Researcher: Which surface does the binder cover? The target is an AraC-type DNA-binding protein from Pedobacter.

Target sequence: MKTEELWFKKPRLNQAGKADLENFMQENFRLNLEVKELALLTGRSLATFKRDFEKTFRTSPKRWIQQRRLEEAFIMIKEQGKRPSEVYDELGFESFSHFSFSFKQYFGTNPSNIQSSRFIPVMLNQNK

Starting binder: SINVTVTFQVTGGIATVTLIAPDYIATLRTRLDPDDRDEDVLDRLRRIFARILRFRYRRWRRRNGLPVPPLNVRRVRLPNQ

This is the structural model for those sequences.
Amino acid sequence: MKTEELWFKKPRLNQAGKADLENFMQENFRLNLEVKELALLTGRSLATFKRDFEKTFRTSPKRWIQQRRLEEAFIMIKEQGKRPSEVYDELGFESFSHFSFSFKQYFGTNPSNIQSSRFIPVMLNQNK
Amino acid sequence: SINVTVTFQVTGGIATVTLIAPDYIATLRTRLDPDDRDEDVLDRLRRIFARILRFRYRRWRRRNGLPVPPLNVRRVRLPNQ
Repeated sequence: MKTEELWFKKPRLNQAGKADLENFMQENFRLNLEVKELALLTGRSLATFKRDFEKTFRTSPKRWIQQRRLEEAFIMIKEQGKRPSEVYDELGFESFSHFSFSFKQYFGTNPSNIQSSRFIPVMLNQNK
Repeated sequence: SINVTVTFQVTGGIATVTLIAPDYIATLRTRLDPDDRDEDVLDRLRRIFARILRFRYRRWRRRNGLPVPPLNVRRVRLPNQ
């Protein structure tokens, strides 16, 4: 029997009725939300959401989510000792192959190498 | 097809959607503000959360080498507490 317990973190709205995108995304990146649902839940049209998101984060919502999940995966593997095969599923990646490829592209090494290596991938310093 | 029950309940200001399948149970919760008690808002939340949980169940089956047939979804609104 597989069980999961998940929380959606409701956005805080500003005076215009629009969510703070930074906090909303940081609290909900693990969920399988579509871009149109992110827009709706933040009080924005799809077009406004994409524009506001690009202005705030300088990247697309899909790319941001992938990169944030990869950063969380690094923490879970390196700091919490979790296996890569468990981590990708918790973070919403669709397959281990895609996760492993994306992880290597972002950090410069395979996920399995993080536990056995003292070397820190070049891309890690982006957000630490 | 696989018979799945999706329940929805609001208790103590928390909206809870649960997907129940023979081999899988998942909940997705959110805290409601007082203004979120509008039935249209609750219905939108329920539909979005149900979609997320159905997606996660199908993905879990695929990742475990299990068949991914259509889901036969029964929706149940549980009493508030």

Modeller: It covers the target's N-terminal strand and nearby loops and helices. The minibinder's third strand pairs with target K2 to F8, while its first helix runs past target L41, L33 and D89. These structures and outcomes are computed, not measured, so real binding may differ.

Researcher: What does R59I do in the binder's helix?

Modeller: It ranks about the same, so the starting design remains the current lead. Arginine hydrogen-bonds to the backbone of target G92, whereas isoleucine rests against target E90. That hydrogen bond seems dispensable.

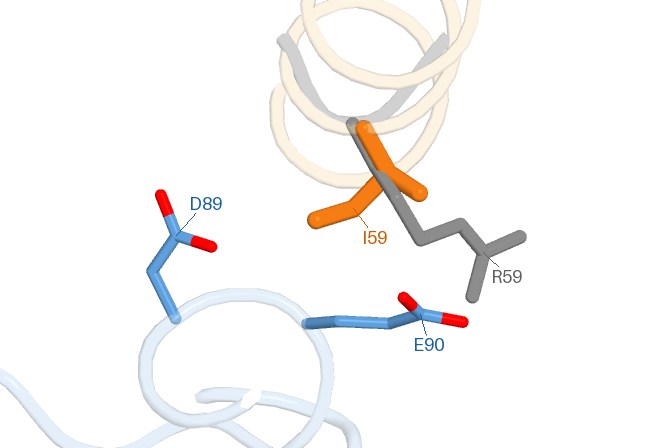
R59I near target D89 and E90, with the old side chain gray, the new one orange and target residues blue. Each close-up shows one of several predicted models, with close polar atoms joined by dashes; the text follows the consensus of the predictions, so the two can differ.

Researcher: And L28F, in the binder's third strand?

Modeller: The ranking holds level, and leucine stays. Both side chains touch target L6, W7, F8 and L31, so this hydrophobic patch apparently accepts either.

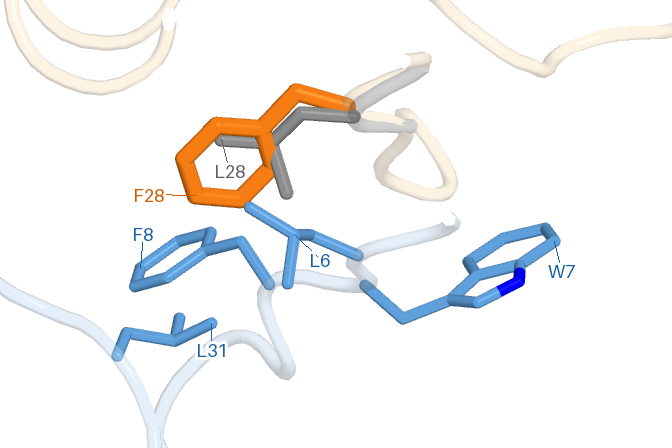
L28F beside target L6, W7, F8 and L31.

Researcher: How does T30Y fare, further along that strand?

Modeller: It ranks better and becomes the current lead. Threonine touches target F8 and hydrogen-bonds to its backbone. Tyrosine gives up that bond but lies against both F8 and target K10, hydrogen-bonding to the lysine. Binder R31 also gains a backbone hydrogen bond to K10. The ring's longer reach probably secures this end of the strand.

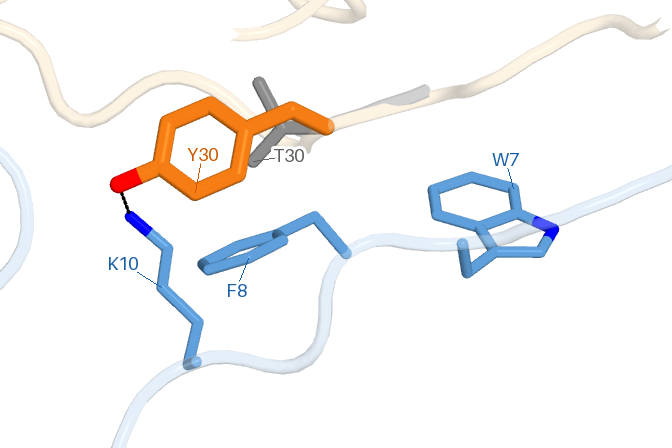
T30Y with target W7, F8 and K10.

Researcher: What about R31D, next door?

Modeller: That ranks worse and is dropped. The backbone bond to target K10 disappears, and aspartate touches target W7 while binder L28 loses it. Reversing the charge may unsettle the strand's fit.

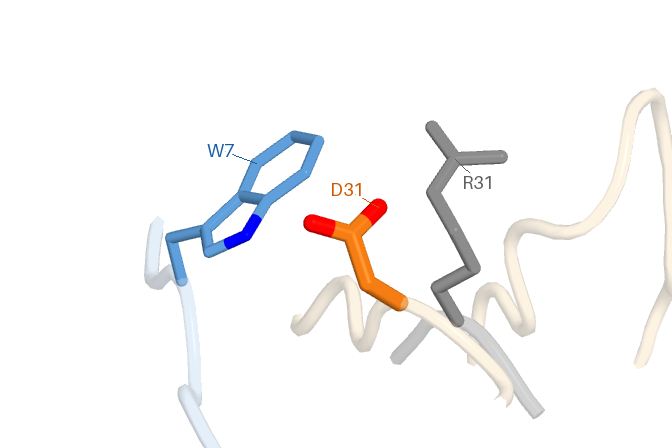
R31D beside target W7.

Researcher: What happens with R44L and F55R together in the binder's helix?

Modeller: The pair ranks far worse, and neither is kept. Leucine retains arginine's contact with target L40 and adds E37. At 55, phenylalanine's contact with target G92 gives way to a salt bridge and hydrogen bond with D89. Binder R31 also loses its bond to K10. This step cannot separate the two mutations.

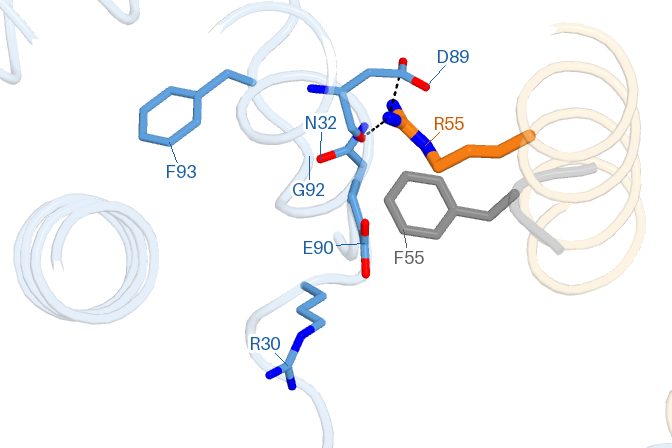
F55R amid target R30, N32, D89, E90, G92 and F93.

Researcher: And L28R in the binder's third strand?

Modeller: Far worse than the current lead, with no reliable placement of the binder. Leucine sits against target L6, W7 and F8, where burying a charge would likely be costly.

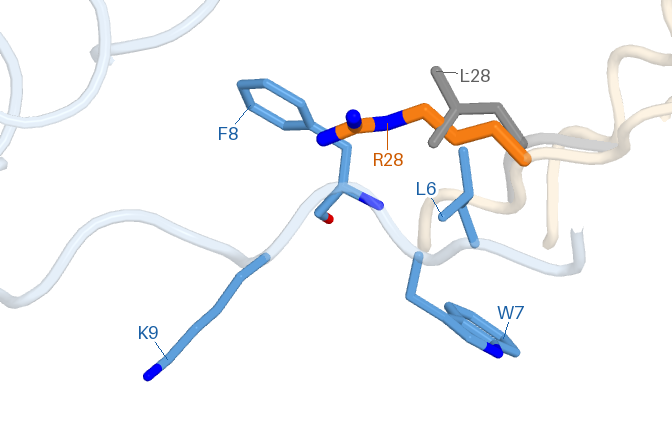
L28R overlaid on the earlier pose, by target L6, W7, F8 and K9.

Researcher: What comes of Y24Q, early in that strand?

Modeller: It ranks worse, so tyrosine stays. The ring lies against target K2 and E4 and hydrogen-bonds to E4, while glutamine keeps only K2. Losing the hold on E4 plausibly explains it.

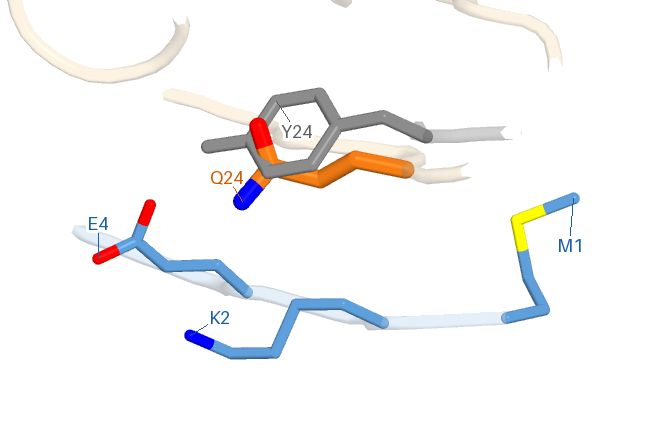
Y24Q with target M1, K2 and E4.

Researcher: How about I14M, in the binder's second strand?

Modeller: This step ranks worse and is discarded. Either residue touches target W7, but binder L28 now loses W7 and binder R31 loses K10. A longer, unbranched side chain may disturb the neighbouring strand.

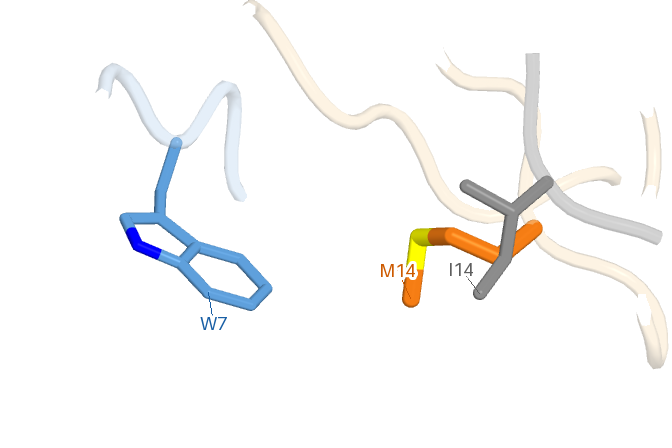
I14M against target W7.

Researcher: What does D35P do in the binder's loop?

Modeller: It ranks better, and the current lead now carries it with T30Y. Neither residue touches the target consistently. Elsewhere, binder F55 gains target D89 and binder R31 loses its K10 bond. Proline may stiffen the loop, but the contacts do not explain the gain.

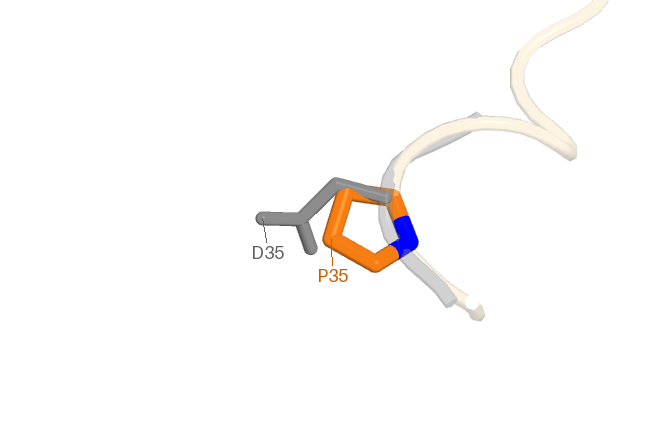
D35P, with no target residue close enough to be drawn.

Researcher: And I14V in the second strand, with D36E in the loop?

Modeller: Together they rank better, and both join the current lead. Valine keeps the contact with target W7, and glutamate keeps the salt bridge to target K10. Binder R31 regains its K10 bond, while binder L45 and F49 reach target L40 and L41, respectively. The fit seems closer, though neither mutation can be credited alone.

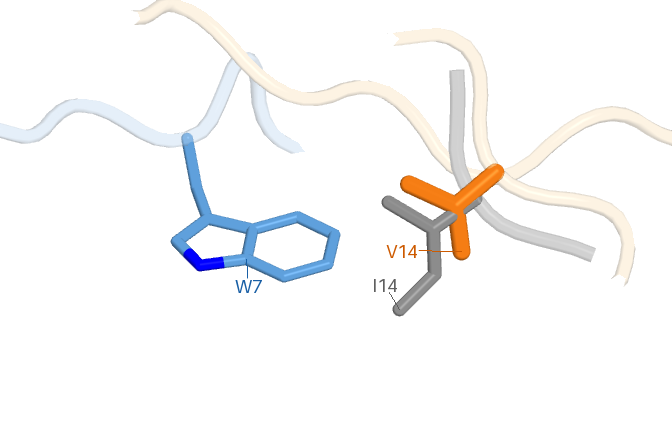
I14V against target W7.

Researcher: What about I52L in the binder's helix?

Modeller: There is no clear change in rank, so isoleucine stays. Leucine retains target F8 and L33 but loses L31. Binder Y30 gains target L41 as binder I48 loses it and L33. Either isomer appears to suit this nonpolar surface.

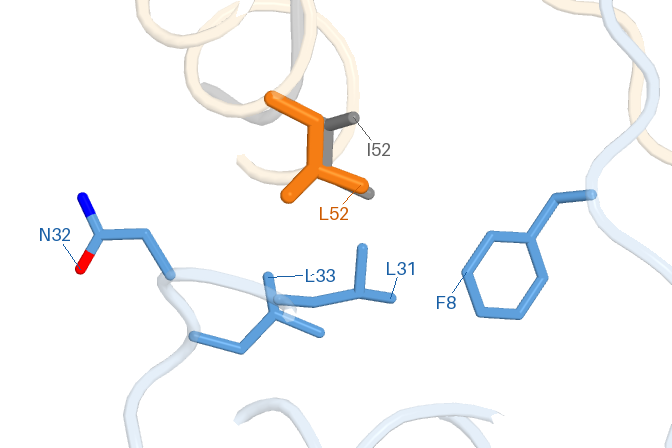
I52L among target F8, L31, N32 and L33.

Researcher: How does R31D in the strand do alongside R44Q in the helix?

Modeller: The combination ranks worse and is set aside. Aspartate keeps the backbone bond to target K10 this time, and glutamine still touches target L40. However, binder L28 loses target W7 and F8. R31D alone also cost L28 its W7 contact, which makes it the likelier cause.

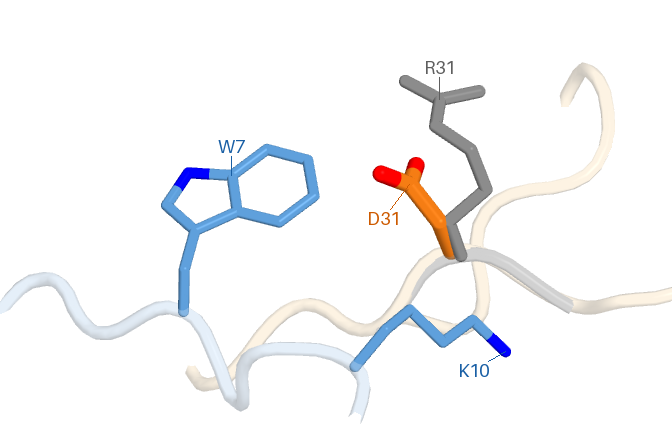
R31D with target W7 and K10.

Researcher: And L28V in the strand, with R51Y in the helix?

Modeller: They rank far worse, leaving the current lead unchanged. The shorter valine reaches target L6 but no longer W7 or F8. Tyrosine keeps target L33 and adds L31 and a hydrogen bond to the N32 backbone, but forfeits arginine's salt bridge with E37. Either loss could matter.

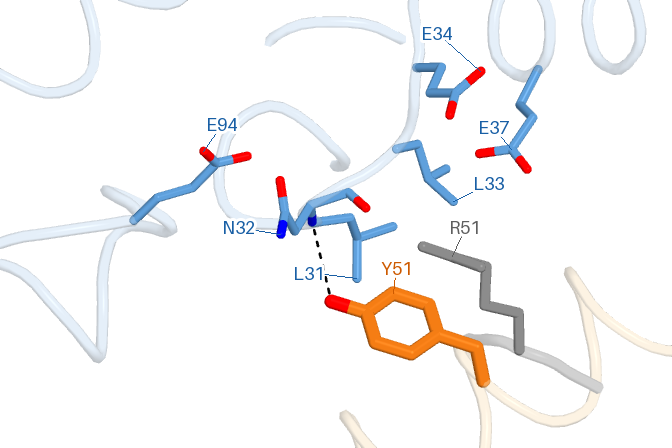
R51Y near target L31, N32, L33, E34, E37 and E94.

Researcher: What does L28Y do at that strand position?

Modeller: It ranks far worse and is dropped. Tyrosine touches target L6, W7 and F8 just as leucine does, although binder I48 loses target L33 and binder I52 loses F8. Since phenylalanine was tolerated in the starting design, the hydroxyl may be what fits poorly in this nonpolar patch.

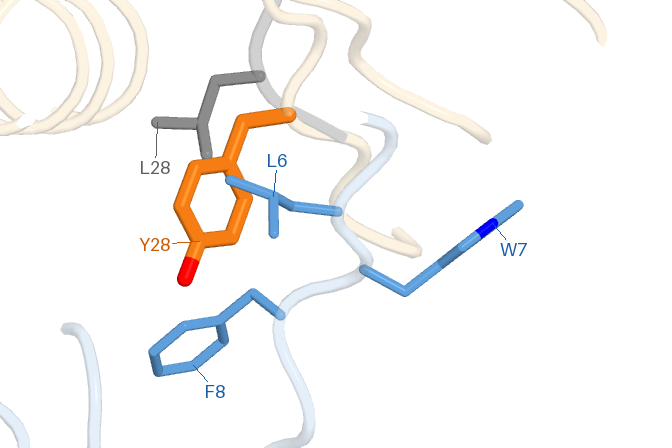
L28Y beside target L6, W7 and F8.

Researcher: How about V41M in the binder's helix?

Modeller: The result is far worse, so valine stays. It only grazes target L40, and methionine makes fuller contact. Further along, though, binder F55 loses target D89 and G92, and binder R59 loses D89. The extra length may shift the helix.

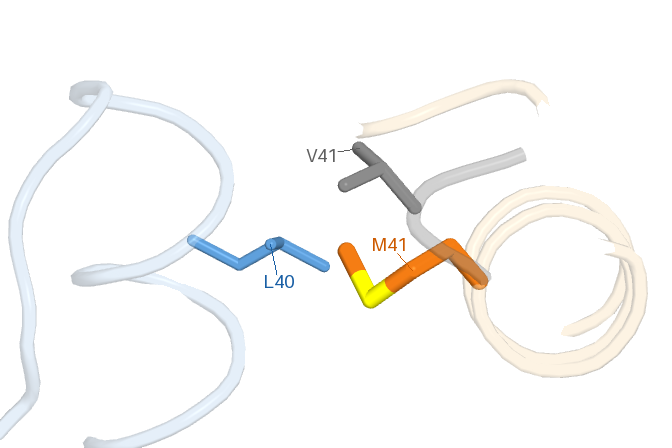
V41M beside target L40.

Researcher: And R44Q alone, in the same helix?

Modeller: It ranks about level and is not carried forward. Glutamine touches target L40 as arginine does, and the salt bridges from binder D33 and E36 to target K10 vanish without evident cost. This further implicates R31D in the earlier pairing.

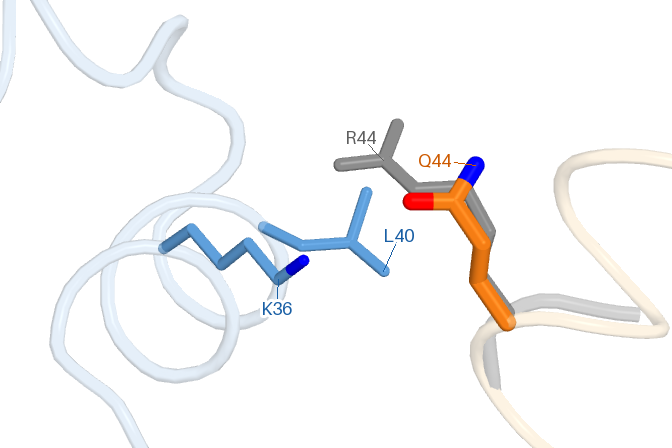
R44Q near target K36 and L40.

Researcher: What comes of F55Y, further along the helix?

Modeller: That ranks far worse, and phenylalanine stays. Its ring contacts target N32, D89 and G92, whereas tyrosine retains only N32. Binder R62 also loses a hydrogen bond to target Y88. There may be no room for a polar tip here.

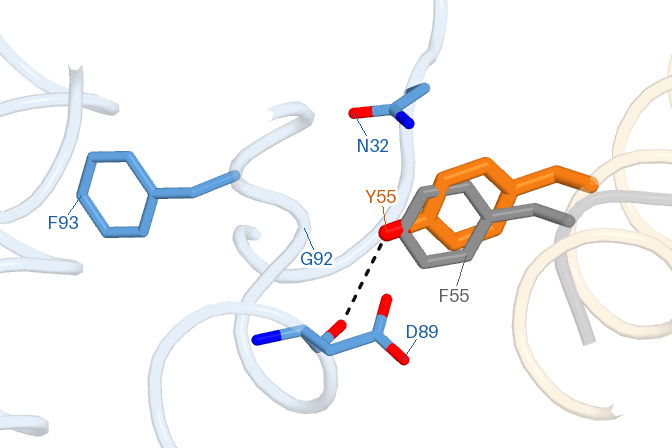
F55Y among target N32, D89, G92 and F93.

Researcher: And Y30E in the binder's third strand?

Modeller: It ranks far worse, and the predicted placement becomes uncertain. Glutamate could in principle pair with target K10, but it lacks the ring that covers target F8, which is probably the greater need.

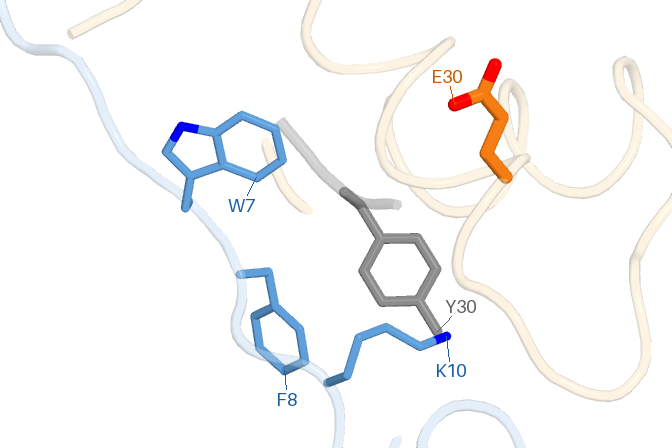
Y30E overlaid on the earlier pose, by target W7, F8 and K10.

Researcher: Which design is best overall?

Modeller: The one carrying I14V, T30Y, D35P and D36E. It ranks far better than the start, and its interface is predicted with confidence.

Final binder: SINVTVTFQVTGGVATVTLIAPDYIATLRYRLDPPERDEDVLDRLRRIFARILRFRYRRWRRRNGLPVPPLNVRRVRLPNQ

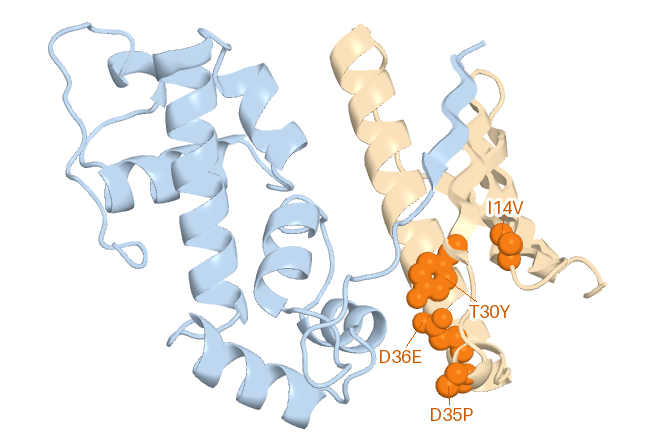
The final complex, with the target pale blue, the binder pale orange and the mutated side chains as orange spheres.

Researcher: So what does this target want from a binder?

Modeller: The predictions favor a strand that pairs with the target's N-terminal backbone. Along it, they favor binder Y24 against target K2 and E4, leucine or phenylalanine at 28 against target L6, W7 and F8, and binder Y30 spanning target F8 and K10. Nearby, a branched hydrophobic residue suits binder position 14, and proline suits 35.

In the helix, binder I48, F49 and I52 cover the nonpolar surface around target F8, L33 and L41, and F55 fits by target G92. Binder R51, R56, R62 and R63 meet acidic target residues, though none was tested alone. Positions 44, 52 and 59 each tolerate a substitution.

The predictions disfavor charge or a hydroxyl at binder position 28, glutamine at 24, acids at 30 or 31, methionine at 14 or 41, and tyrosine at 55.